# Nanobody substitutions against a Tetrahymena monooxygenase family protein

The starting design was a 120-residue nanobody (VHH) that laid all three CDR loops against the helices of its target, an antibiotic biosynthesis monooxygenase family protein from Tetrahymena thermophila. All structures and changes in binding described here were computed, not measured.

Target sequence: MADQKLRIVATIKVKPESRDQNLVNAFKALVEETKKEEGNISYILHNDVKDPNTFVFVEEWRSPADIEKHMKSPHFTGFVGKLKAHLVAAPQIVTIRPLL

Starting nanobody: DVQLVESGGGLVQPGGSLRLSCAASGDTAWIYATGWYRQAPGKQRELVATISIIGRKKYADSVKGRFTISRDNAKNTVYLQMNSLRPEDTAVYYCNAKLIYDPDDDDGYWGQGTLVTVSS

Folding the sequences together gives this model.
């Protein structure tokens, strides 16, 4: 498989009691550091319109290797390590490419 | 934590094929890489193939063109299709999973292994 641009959609559902400004600030810090990565084309956090406890990252990366580098970065691993206790379920992560 | 169960090993003649399966349970959404390793008697454990969460595959030179790693996300299962088997492929095959929330250098999680014997 050739190294090609990839898109990620990651859905994260947090416990209602964990949904506060500290959590949002942690997300903000992750986004700010991730956008500095050379391989990151875009990294945008969304909230579900009907559920403030559901967050969705929509991401684009230059290559699969850049995503793997991101997943080993201190800003990512540190964030994920802290986030796990606040989730109602494991994140759903889909890697996608344009079909058409 | 992740639990891994390998299956599909057995005795096969040279030139034959086997398909190994590695079924994962537990914190499977946190796996960033799954791989197959093998250890022949008296030898070091060696990498055979890996597949990352984003689908990037890597193979040892000794198996390129003969082995194929793949993943079925719905079943949380990683496969190793082994074709054109040779006596030197005889080994215990282990599945390994590495999790993103354990960022320090750790060995990941291992299955108990499945024996592949290729007899001439």
């Amino acid at each position: 498989m050739a190294d090609q641009k990839l898109r990620i959609v990651a859905t994260i559902k947090v416990k209602p009691e964990s949904r506060d400004q500290n959590l949002v600030n942690a997300f903000k810090a992750l986004v700010e550091e991730t956008k500095k990565e050379e391989g990151n084309i875009s990294y945008i956090l969304h909230n579900d319109v009907k559920d403030p406890n559901t967050f969705v990252f929509v991401e684009e990366w230059r290559s699969p290797a850049d995503i793997e580098k991101h997943m080993k970065s201190p800003h990512f691993t540190g964030f994920v390590g802290k986030l796990k206790a606040h989730l109602v379920a494991a994140p759903q992560i889909v890697t996608i490419r344009p079909l058409l | 934590d992740v639990q891994l169960v390998e299956s599909g090993g057995g005795l096969v003649q040279p030139g034959g094929s086997l398909r190994l399966s590695c079924a994962a349970s537990g914190d499977t959404a946190w796996i960033y890489a799954t791989g197959w390793y093998r250890q022949a008697p008296g030898k070091q454990r060696e990498l055979v193939a890996t597949i990352s969460i984003i689908g990037r595959k890597k193979y040892a030179d000794s198996v390129k063109g003969r082995f194929t790693i793949s993943r079925d996300n719905a079943k949380n299962t990683v496969y190793l299709q082994m074709n054109s088997l040779r006596p030197e492929d005889t080994a215990v095959y282990y599945c390994n999973a590495k999790l993103i929330y354990d960022p320090d250098d750790d060995d990941g999680y291992w299955g108990q292994g499945t024996l592949v014997t290729v007899s001439s």

Residues are numbered sequentially along each chain, not by an antibody scheme. In CDR1, Trp30 packed against target Val80, Lys84, Leu87 and Pro91, while Asp27 formed a salt bridge with that lysine. CDR2 gathered around target Glu68, and CDR3 lay along target Phe76, Thr77, Val80 and Lys84. Each variant was made from the current lead, initially this design, and compared with it.

## Arg56→Leu

For predicted binding, Arg56→Leu in CDR2 was inconsequential, and it was not kept. Arginine had packed against target Ala65 and Glu68 and formed a salt bridge with the glutamate, which leucine only grazed. Binder Lys58 took up a bridge to Glu68, which may have compensated.

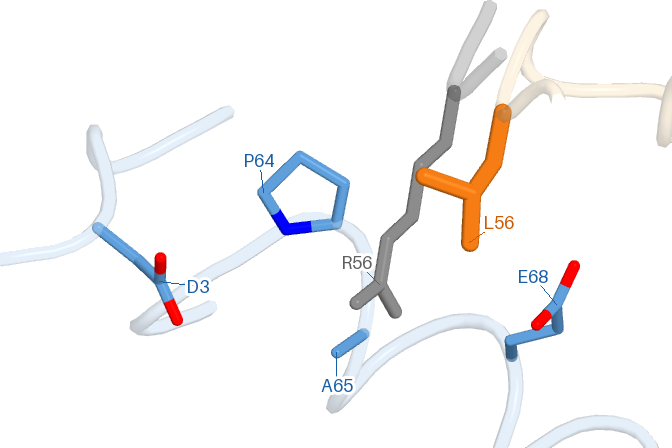
Arg56→Leu near target Pro64, Ala65 and Glu68, with the old side chain gray, the new one orange and target residues blue. Here and below, any dashes link polar atoms that lie close in one sampled model; only those that persist from model to model count as bonds in the text.

## Trp30→Leu

Trp30→Leu in CDR1 appeared to hurt modelled binding. The broad indole ring had spanned target Val80, Lys84, Leu87 and Pro91, whereas the variant could not be placed reliably on the target. Leucine was probably too small to cover this largely nonpolar patch.

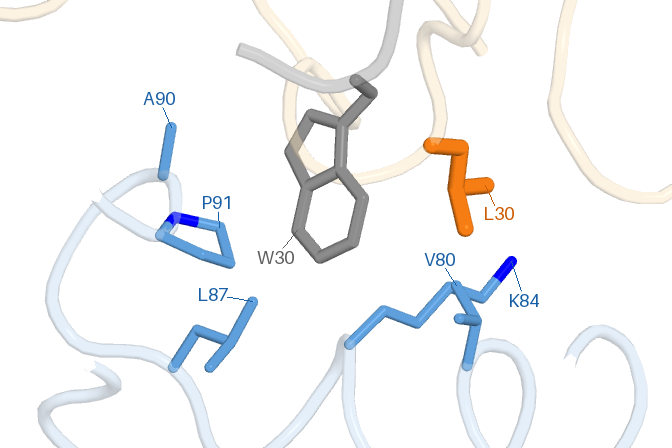
Trp30→Leu beside target Val80, Lys84, Leu87, Ala90 and Pro91.

## Asp27→Asn, Ser52→Glu and Tyr101→His

The variant with Asp27→Asn, Ser52→Glu and Tyr101→His was predicted to be a much weaker binder than the current lead. Asp27 and Tyr101 had engaged target Lys84, and Ser52 had hydrogen-bonded to target Glu68. No dependable pose emerged. A glutamate beside Glu68 could be repulsive, but any of the substitutions may have contributed.

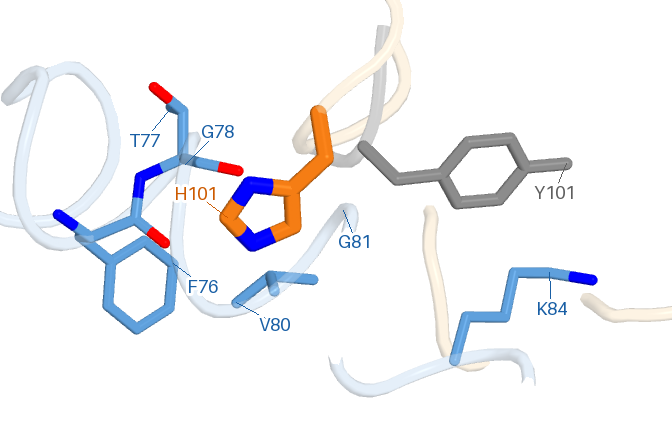
Tyr101→His, with the variant laid onto the earlier design's pose, near target Val80, Gly81 and Lys84.

## Ala29→Gly

With Ala29→Gly in CDR1, predicted affinity rose, and this variant became the current lead. Alanine had packed against target Ala90, while glycine only brushed Ala90 and Pro91. Binder Asp27 lost its salt bridge to target Lys84, and binder Asp104 gained one to target Lys72. Removing the methyl group may have let the loops settle differently.

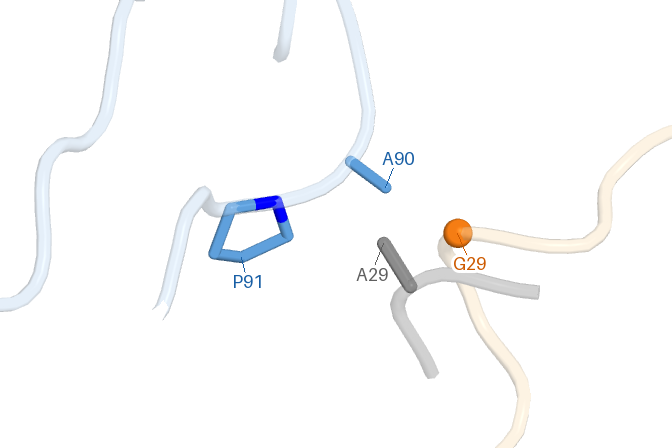
Ala29→Gly next to target Ala90 and Pro91.

## Tyr32→Trp, Ile53→Phe and Pro103→Trp

For the variant combining Tyr32→Trp, Ile53→Phe and Pro103→Trp, computed affinity declined. Position 32 kept target Lys72 but lost Met71. Phe53 reached beyond target Met71 to Ile67 and Ile93, and Trp103 added a hydrogen bond to target Thr77. However, Tyr101 left target Val80 and the Asp104 bridge broke, suggesting that the added bulk displaced CDR3.

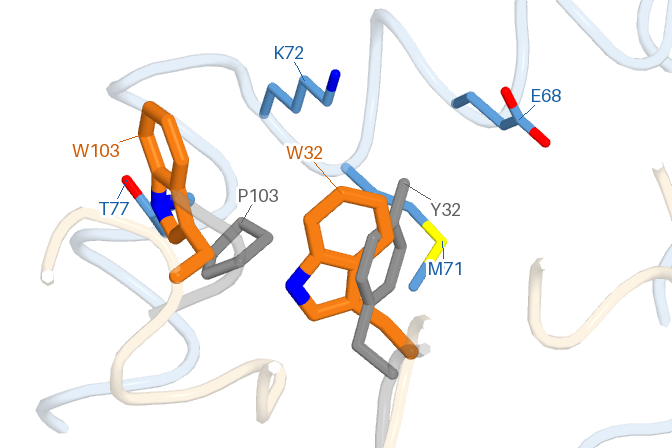
Pro103→Trp and Tyr32→Trp near target Met71, Lys72 and Thr77.

## Ser52→Arg, Ile53→Leu and Tyr101→Pro

Predicted binding was lower with Ser52→Arg, Ile53→Leu and Tyr101→Pro. Arg52 replaced the hydrogen bond to target Glu68 with a salt bridge, and Leu53 added target Ile93. Pro101 met target Thr77 instead of Val80 and Lys84. The pose shifted, moving Trp30 from target Lys84, Leu87 and Ala90 toward Ile12, Phe76 and Ile93, apparently a poorer arrangement overall.

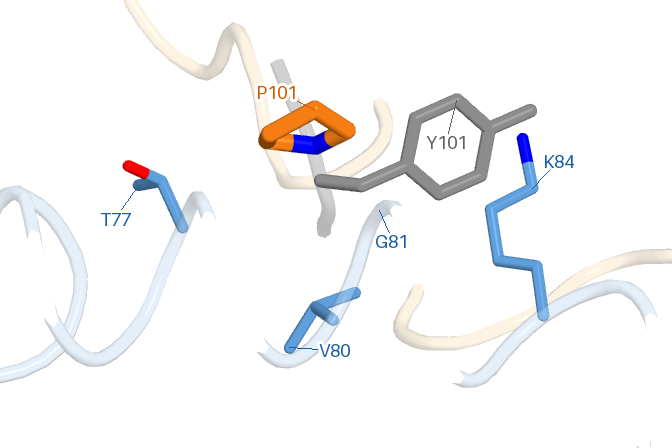
Tyr101→Pro near target Thr77, Val80 and Lys84.

## Tyr32→Phe, Ser52→Pro and Asp104→Gln

Together, Tyr32→Phe, Ser52→Pro and Asp104→Gln were harmful to predicted binding. Phe32 retained target Met71 but not Lys72. Proline lacked the hydroxyl that had bonded to target Glu68, and glutamine lacked the charge that had paired with target Lys72; neither made lasting contact. The rest of CDR2 also loosened, losing packing against target Pro64, Ala65 and Met71.

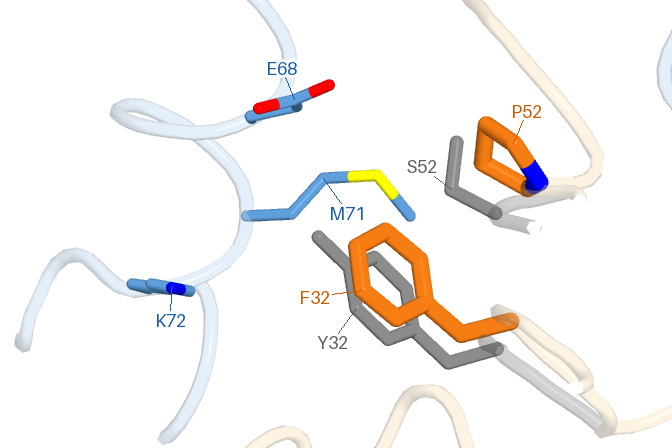
Tyr32→Phe and Ser52→Pro near target Glu68, Met71 and Lys72.

## Arg56→Lys

Arg56→Lys seemed to impair modelled binding. Lysine preserved the salt bridge to target Glu68 but not arginine's packing against Ala65 and Glu68. In CDR3, Pro103 stopped packing against target Lys72 and the Asp104 bridge was lost. Positive charge alone was evidently insufficient to hold this lead's arrangement.

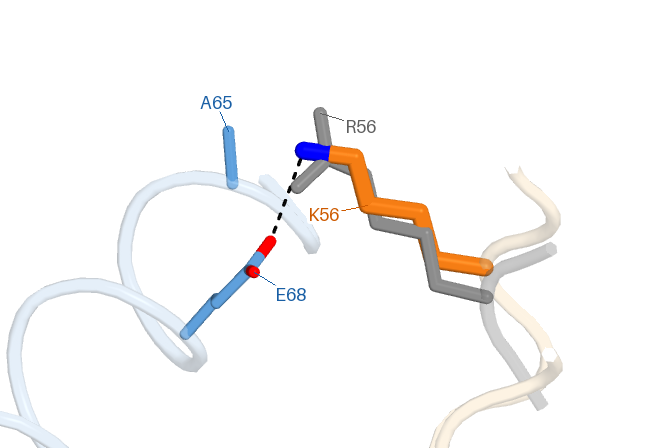
Arg56→Lys beside target Ala65 and Glu68.

## Tyr32→His, Ser52→Tyr and Arg56→Ile

Against the current lead, the variant with Tyr32→His, Ser52→Tyr and Arg56→Ile was a weaker predicted binder. Tyr52 kept the hydrogen bond to target Glu68 and added packing, but Ile56 gave up the salt bridge and rested on target Pro64. His32, Pro103 and Asp104 all lost interactions with target Lys72. These losses plausibly outweighed the gains.

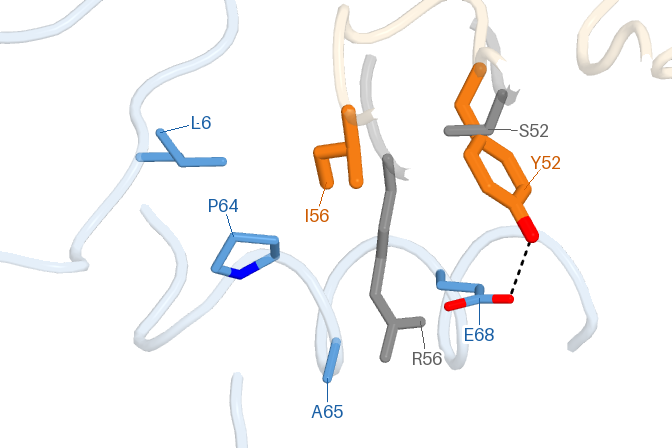
Arg56→Ile and Ser52→Tyr near target Pro64, Ala65 and Glu68.

## Tyr101→Leu

When Tyr101→Leu was introduced into CDR3, predicted affinity fell. Leucine packed against the same target residues, Val80 and Lys84, although binder Pro103 lost its contact with target Lys72. The contacts explained little, but a flat ring may cover the valine and the lysine's aliphatic stem better than a branched chain does.

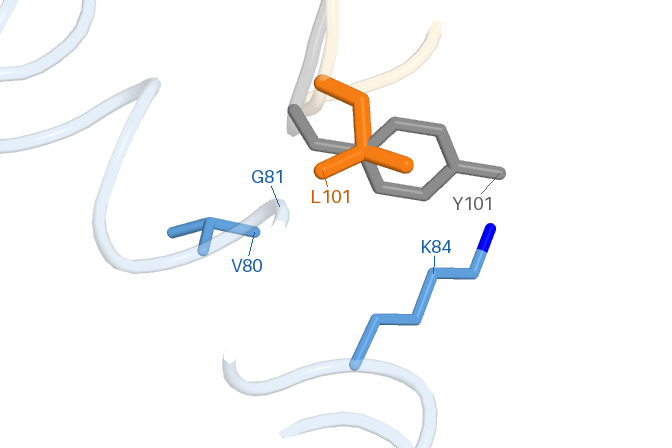
Tyr101→Leu against target Val80, Gly81 and Lys84.

## Ile53→Val, Tyr101→Arg and Pro103→Gly

With Ile53→Val, Tyr101→Arg and Pro103→Gly, computed affinity declined sharply. Val53 still packed against target Met71, but Arg101 replaced tyrosine's packing with a positive charge close to target Lys84. Gly103 largely gave up proline's contacts with target Lys72 and Thr77, and the Asp104 bridge disappeared. Repulsion and a more flexible CDR3 may both have contributed.

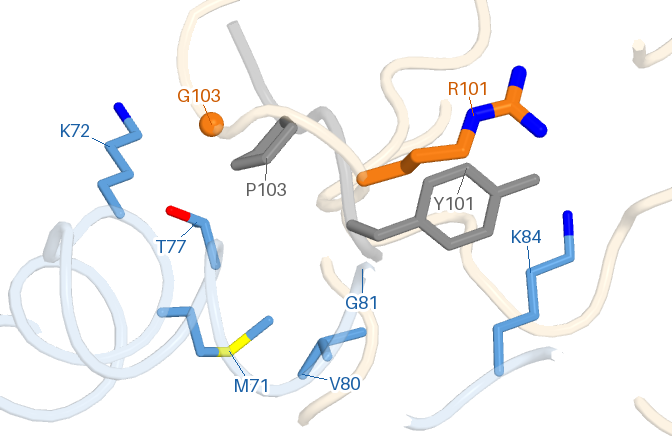
Tyr101→Arg and Pro103→Gly near target Lys72, Thr77, Val80 and Lys84.

## Tyr32→His, Ile54→Tyr and Tyr101→Asn

For Tyr32→His, Ile54→Tyr and Tyr101→Asn, modelled binding was lower. Ile54 had fitted among target Pro64, Ile67, Glu68 and Thr95; tyrosine kept Ile67 but reached toward Leu6, Ile8 and Met71. Neighboring Ser52 and Ile53 lost their holds on target Glu68 and Met71, suggesting that the ring dislodged CDR2. His32 also lost target Lys72, and Asn101 lost target Lys84.

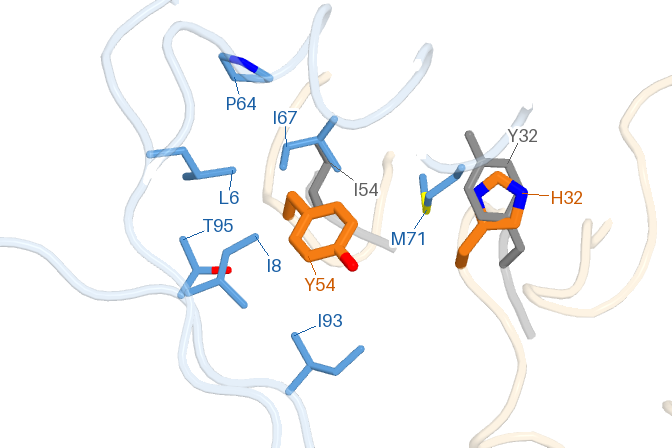
Ile54→Tyr and Tyr32→His near target Leu6, Ile8, Ile67 and Met71.

## Arg56→Gly

Arg56→Gly was detrimental to predicted binding. Glycine made no persistent contact in place of arginine's packing and salt bridge, and CDR3 loosened from target Lys72, as it had with lysine. Leucine had been tolerated here, but in the starting design and with binder Lys58 stepping in, so the value of arginine probably depended on context.

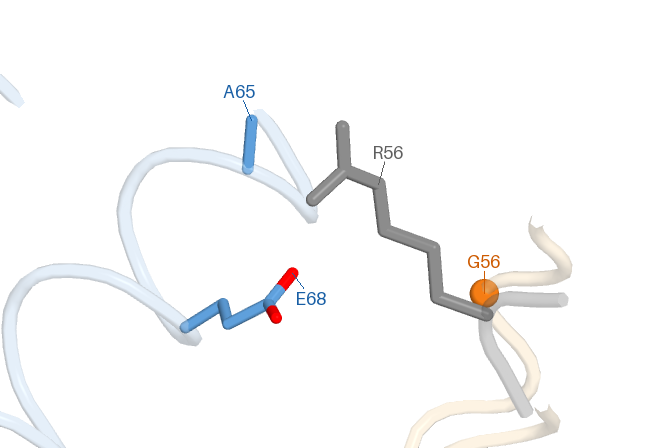
Arg56→Gly beside target Ala65 and Glu68.

## Ile53→Asn, Ile100→Thr and Asp104→Glu

The combination of Ile53→Asn, Ile100→Thr and Asp104→Glu appeared to weaken modelled binding. Asn53 stayed against target Met71, though binder Tyr32 lost that contact. Thr100 only skimmed target Phe76 and Val80, where isoleucine had packed, and Glu104 did not keep the bridge to target Lys72. Polar side chains were probably a poor match for the methionine and phenylalanine.

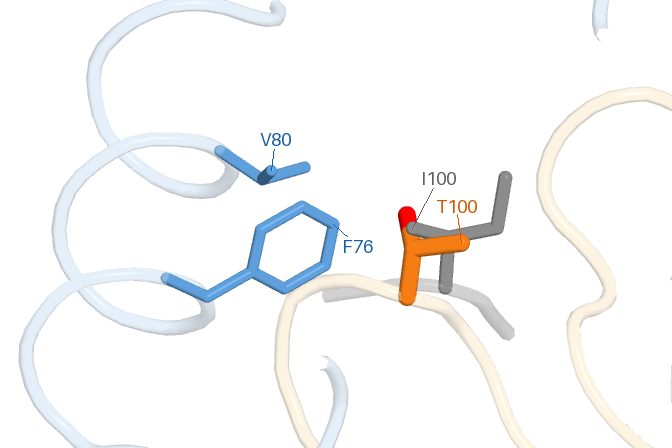
Ile100→Thr near target Phe76 and Val80.

## Gly29→Gln, Tyr101→Phe and Asp104→Glu

The variant carrying Gly29→Gln, Tyr101→Phe and Asp104→Glu was predicted to bind far more weakly than the current lead. The original residues had lain by target Ala90, Lys84 and Lys72, respectively, but the variant's placement was too uncertain to assign new contacts. Glutamine may have crowded the site where glycine had outperformed alanine, although its effect was not isolated.

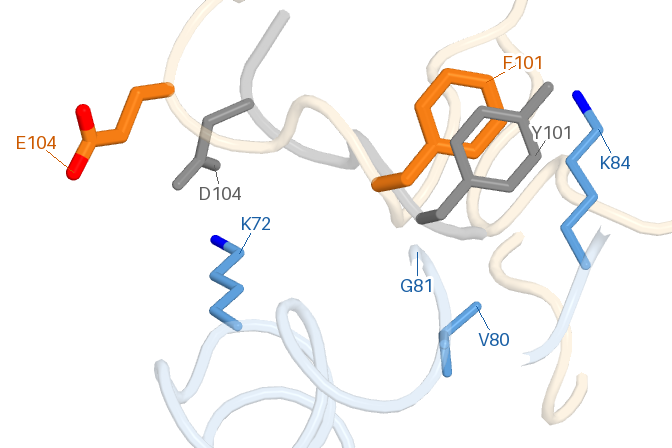
Tyr101→Phe and Asp104→Glu near target Lys72, Val80 and Lys84.

## Tyr32→Arg, Ile100→Leu and Asp104→Val

With Tyr32→Arg, Ile100→Leu and Asp104→Val, predicted affinity rose, and all were carried into the new lead. Arg32 touched target Met71 and Lys72 only lightly, Leu100 kept target Phe76 but not Val80, and Val104 packed against target Lys72 without a salt bridge. Binder Pro103 lost its packing, while Ser52 and Arg56 gained packing against target Glu68 and Pro64, respectively. A closer CDR2 fit may have helped, but no single substitution could be credited. The Asp104 bridge was evidently dispensable.

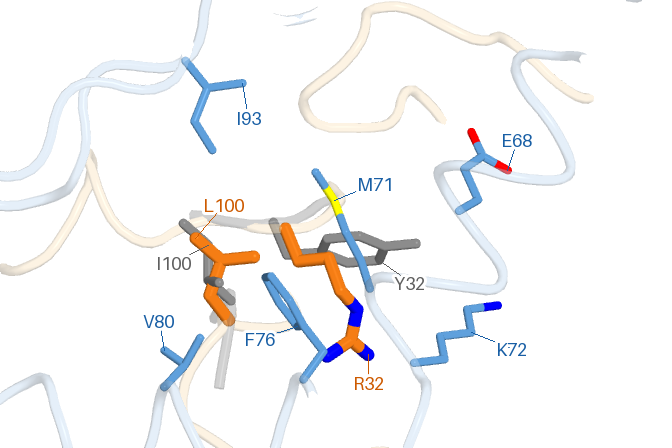
Ile100→Leu and Tyr32→Arg near target Met71, Lys72, Phe76 and Val80.

## Ile53→Tyr, Arg56→Glu and Lys58→Ser

For the CDR2 substitutions Ile53→Tyr, Arg56→Glu and Lys58→Ser, computed affinity declined. Tyr53 added target Ile93 to its contact with Met71. Both Arg56 and Lys58 had formed salt bridges with target Glu68, but Glu56 retained only target Pro64, and Ser58 made no stable contact. Removing the positive charge around this acidic site was a likely cost.

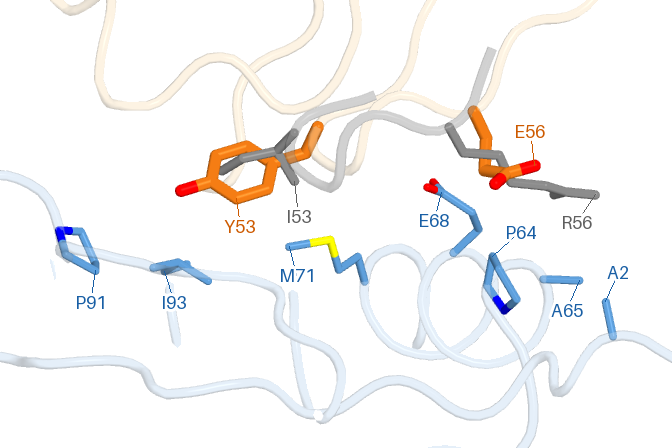
Arg56→Glu and Ile53→Tyr near target Pro64, Glu68, Met71 and Ile93.

## Leu100→Phe

Predicted binding was lower for Leu100→Phe in CDR3. The ring reached beyond target Phe76 to Met71 and Ile93, but Tyr101 lost target Val80 and Ser52 lost its packing against target Glu68. Binder Arg32 also came close to the like charge of target Lys72. The larger side chain apparently gained contacts at the expense of the surrounding fit.

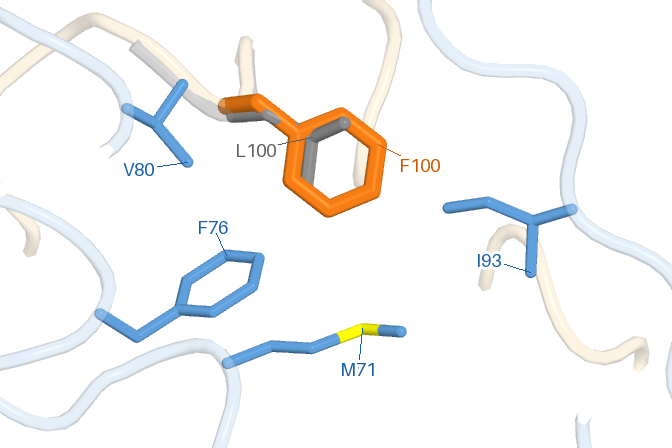
Leu100→Phe among target Met71, Phe76, Val80 and Ile93.

## Asp102→Gln

Asp102→Gln in CDR3 was beneficial for predicted binding and was retained. Aspartate had made no sustained contact, and glutamine only brushed target Thr77, so direct contacts did not explain the gain. Removing an unpaired charge near the interface may have helped.

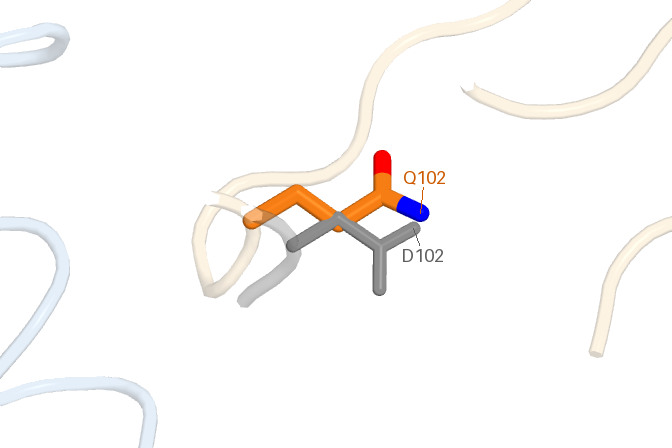
Asp102→Gln, with no target residue close enough to be drawn.

## The final design

The best design carried Ala29→Gly, Tyr32→Arg, Ile100→Leu, Asp102→Gln and Asp104→Val. It was predicted to bind far better than the starting nanobody, and its interface was modelled with confidence.

Final nanobody: DVQLVESGGGLVQPGGSLRLSCAASGDTGWIRATGWYRQAPGKQRELVATISIIGRKKYADSVKGRFTISRDNAKNTVYLQMNSLRPEDTAVYYCNAKLLYQPVDDDGYWGQGTLVTVSS

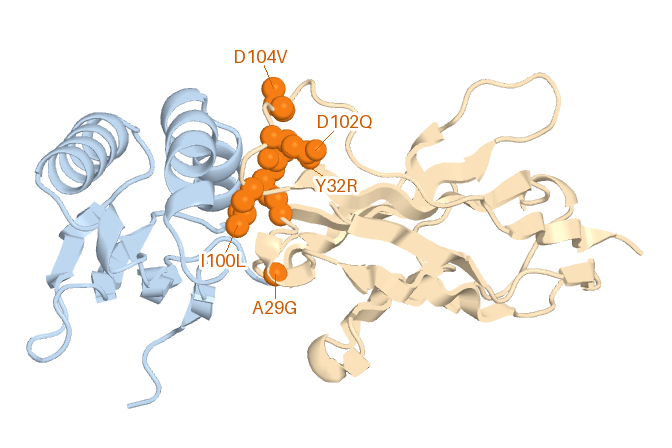
The final complex, with the target pale blue, the binder pale orange and side chains that differ from the start shown as orange spheres.

## What the target wants from a binder

The predictions favored large aromatic side chains around target Val80 and Lys84. Binder Trp30 covered these residues together with Leu87, Ala90 and Pro91, and Tyr101 packed against them from CDR3; leucine did worse at either position. Beside the tryptophan, glycine was preferred to alanine at position 29.

Around target Glu68, the favored binder residues were a small hydrogen-bonding Ser52 and the positively charged Arg56 and Lys58, with arginine supplying packing that lysine at position 56 did not. The nonpolar surface of target Pro64, Ile67, Met71 and Phe76 was best served by medium aliphatic side chains, namely Ile53, Ile54 and Leu100. Neutral Gln102 was preferred to aspartate, while Arg32 by target Met71 and Val104 on target Lys72 were supported only in combination with Leu100.

The predictions argued against an aromatic ring at binder position 100. Less conclusively, since these came in combined variants, they also disfavored rings at 53 and 54, polar residues at 53 and 100, acidic residues near target Glu68 and positive charge at 101 beside target Lys84. Added contacts did not by themselves improve modelled binding when the surrounding loops lost their fit.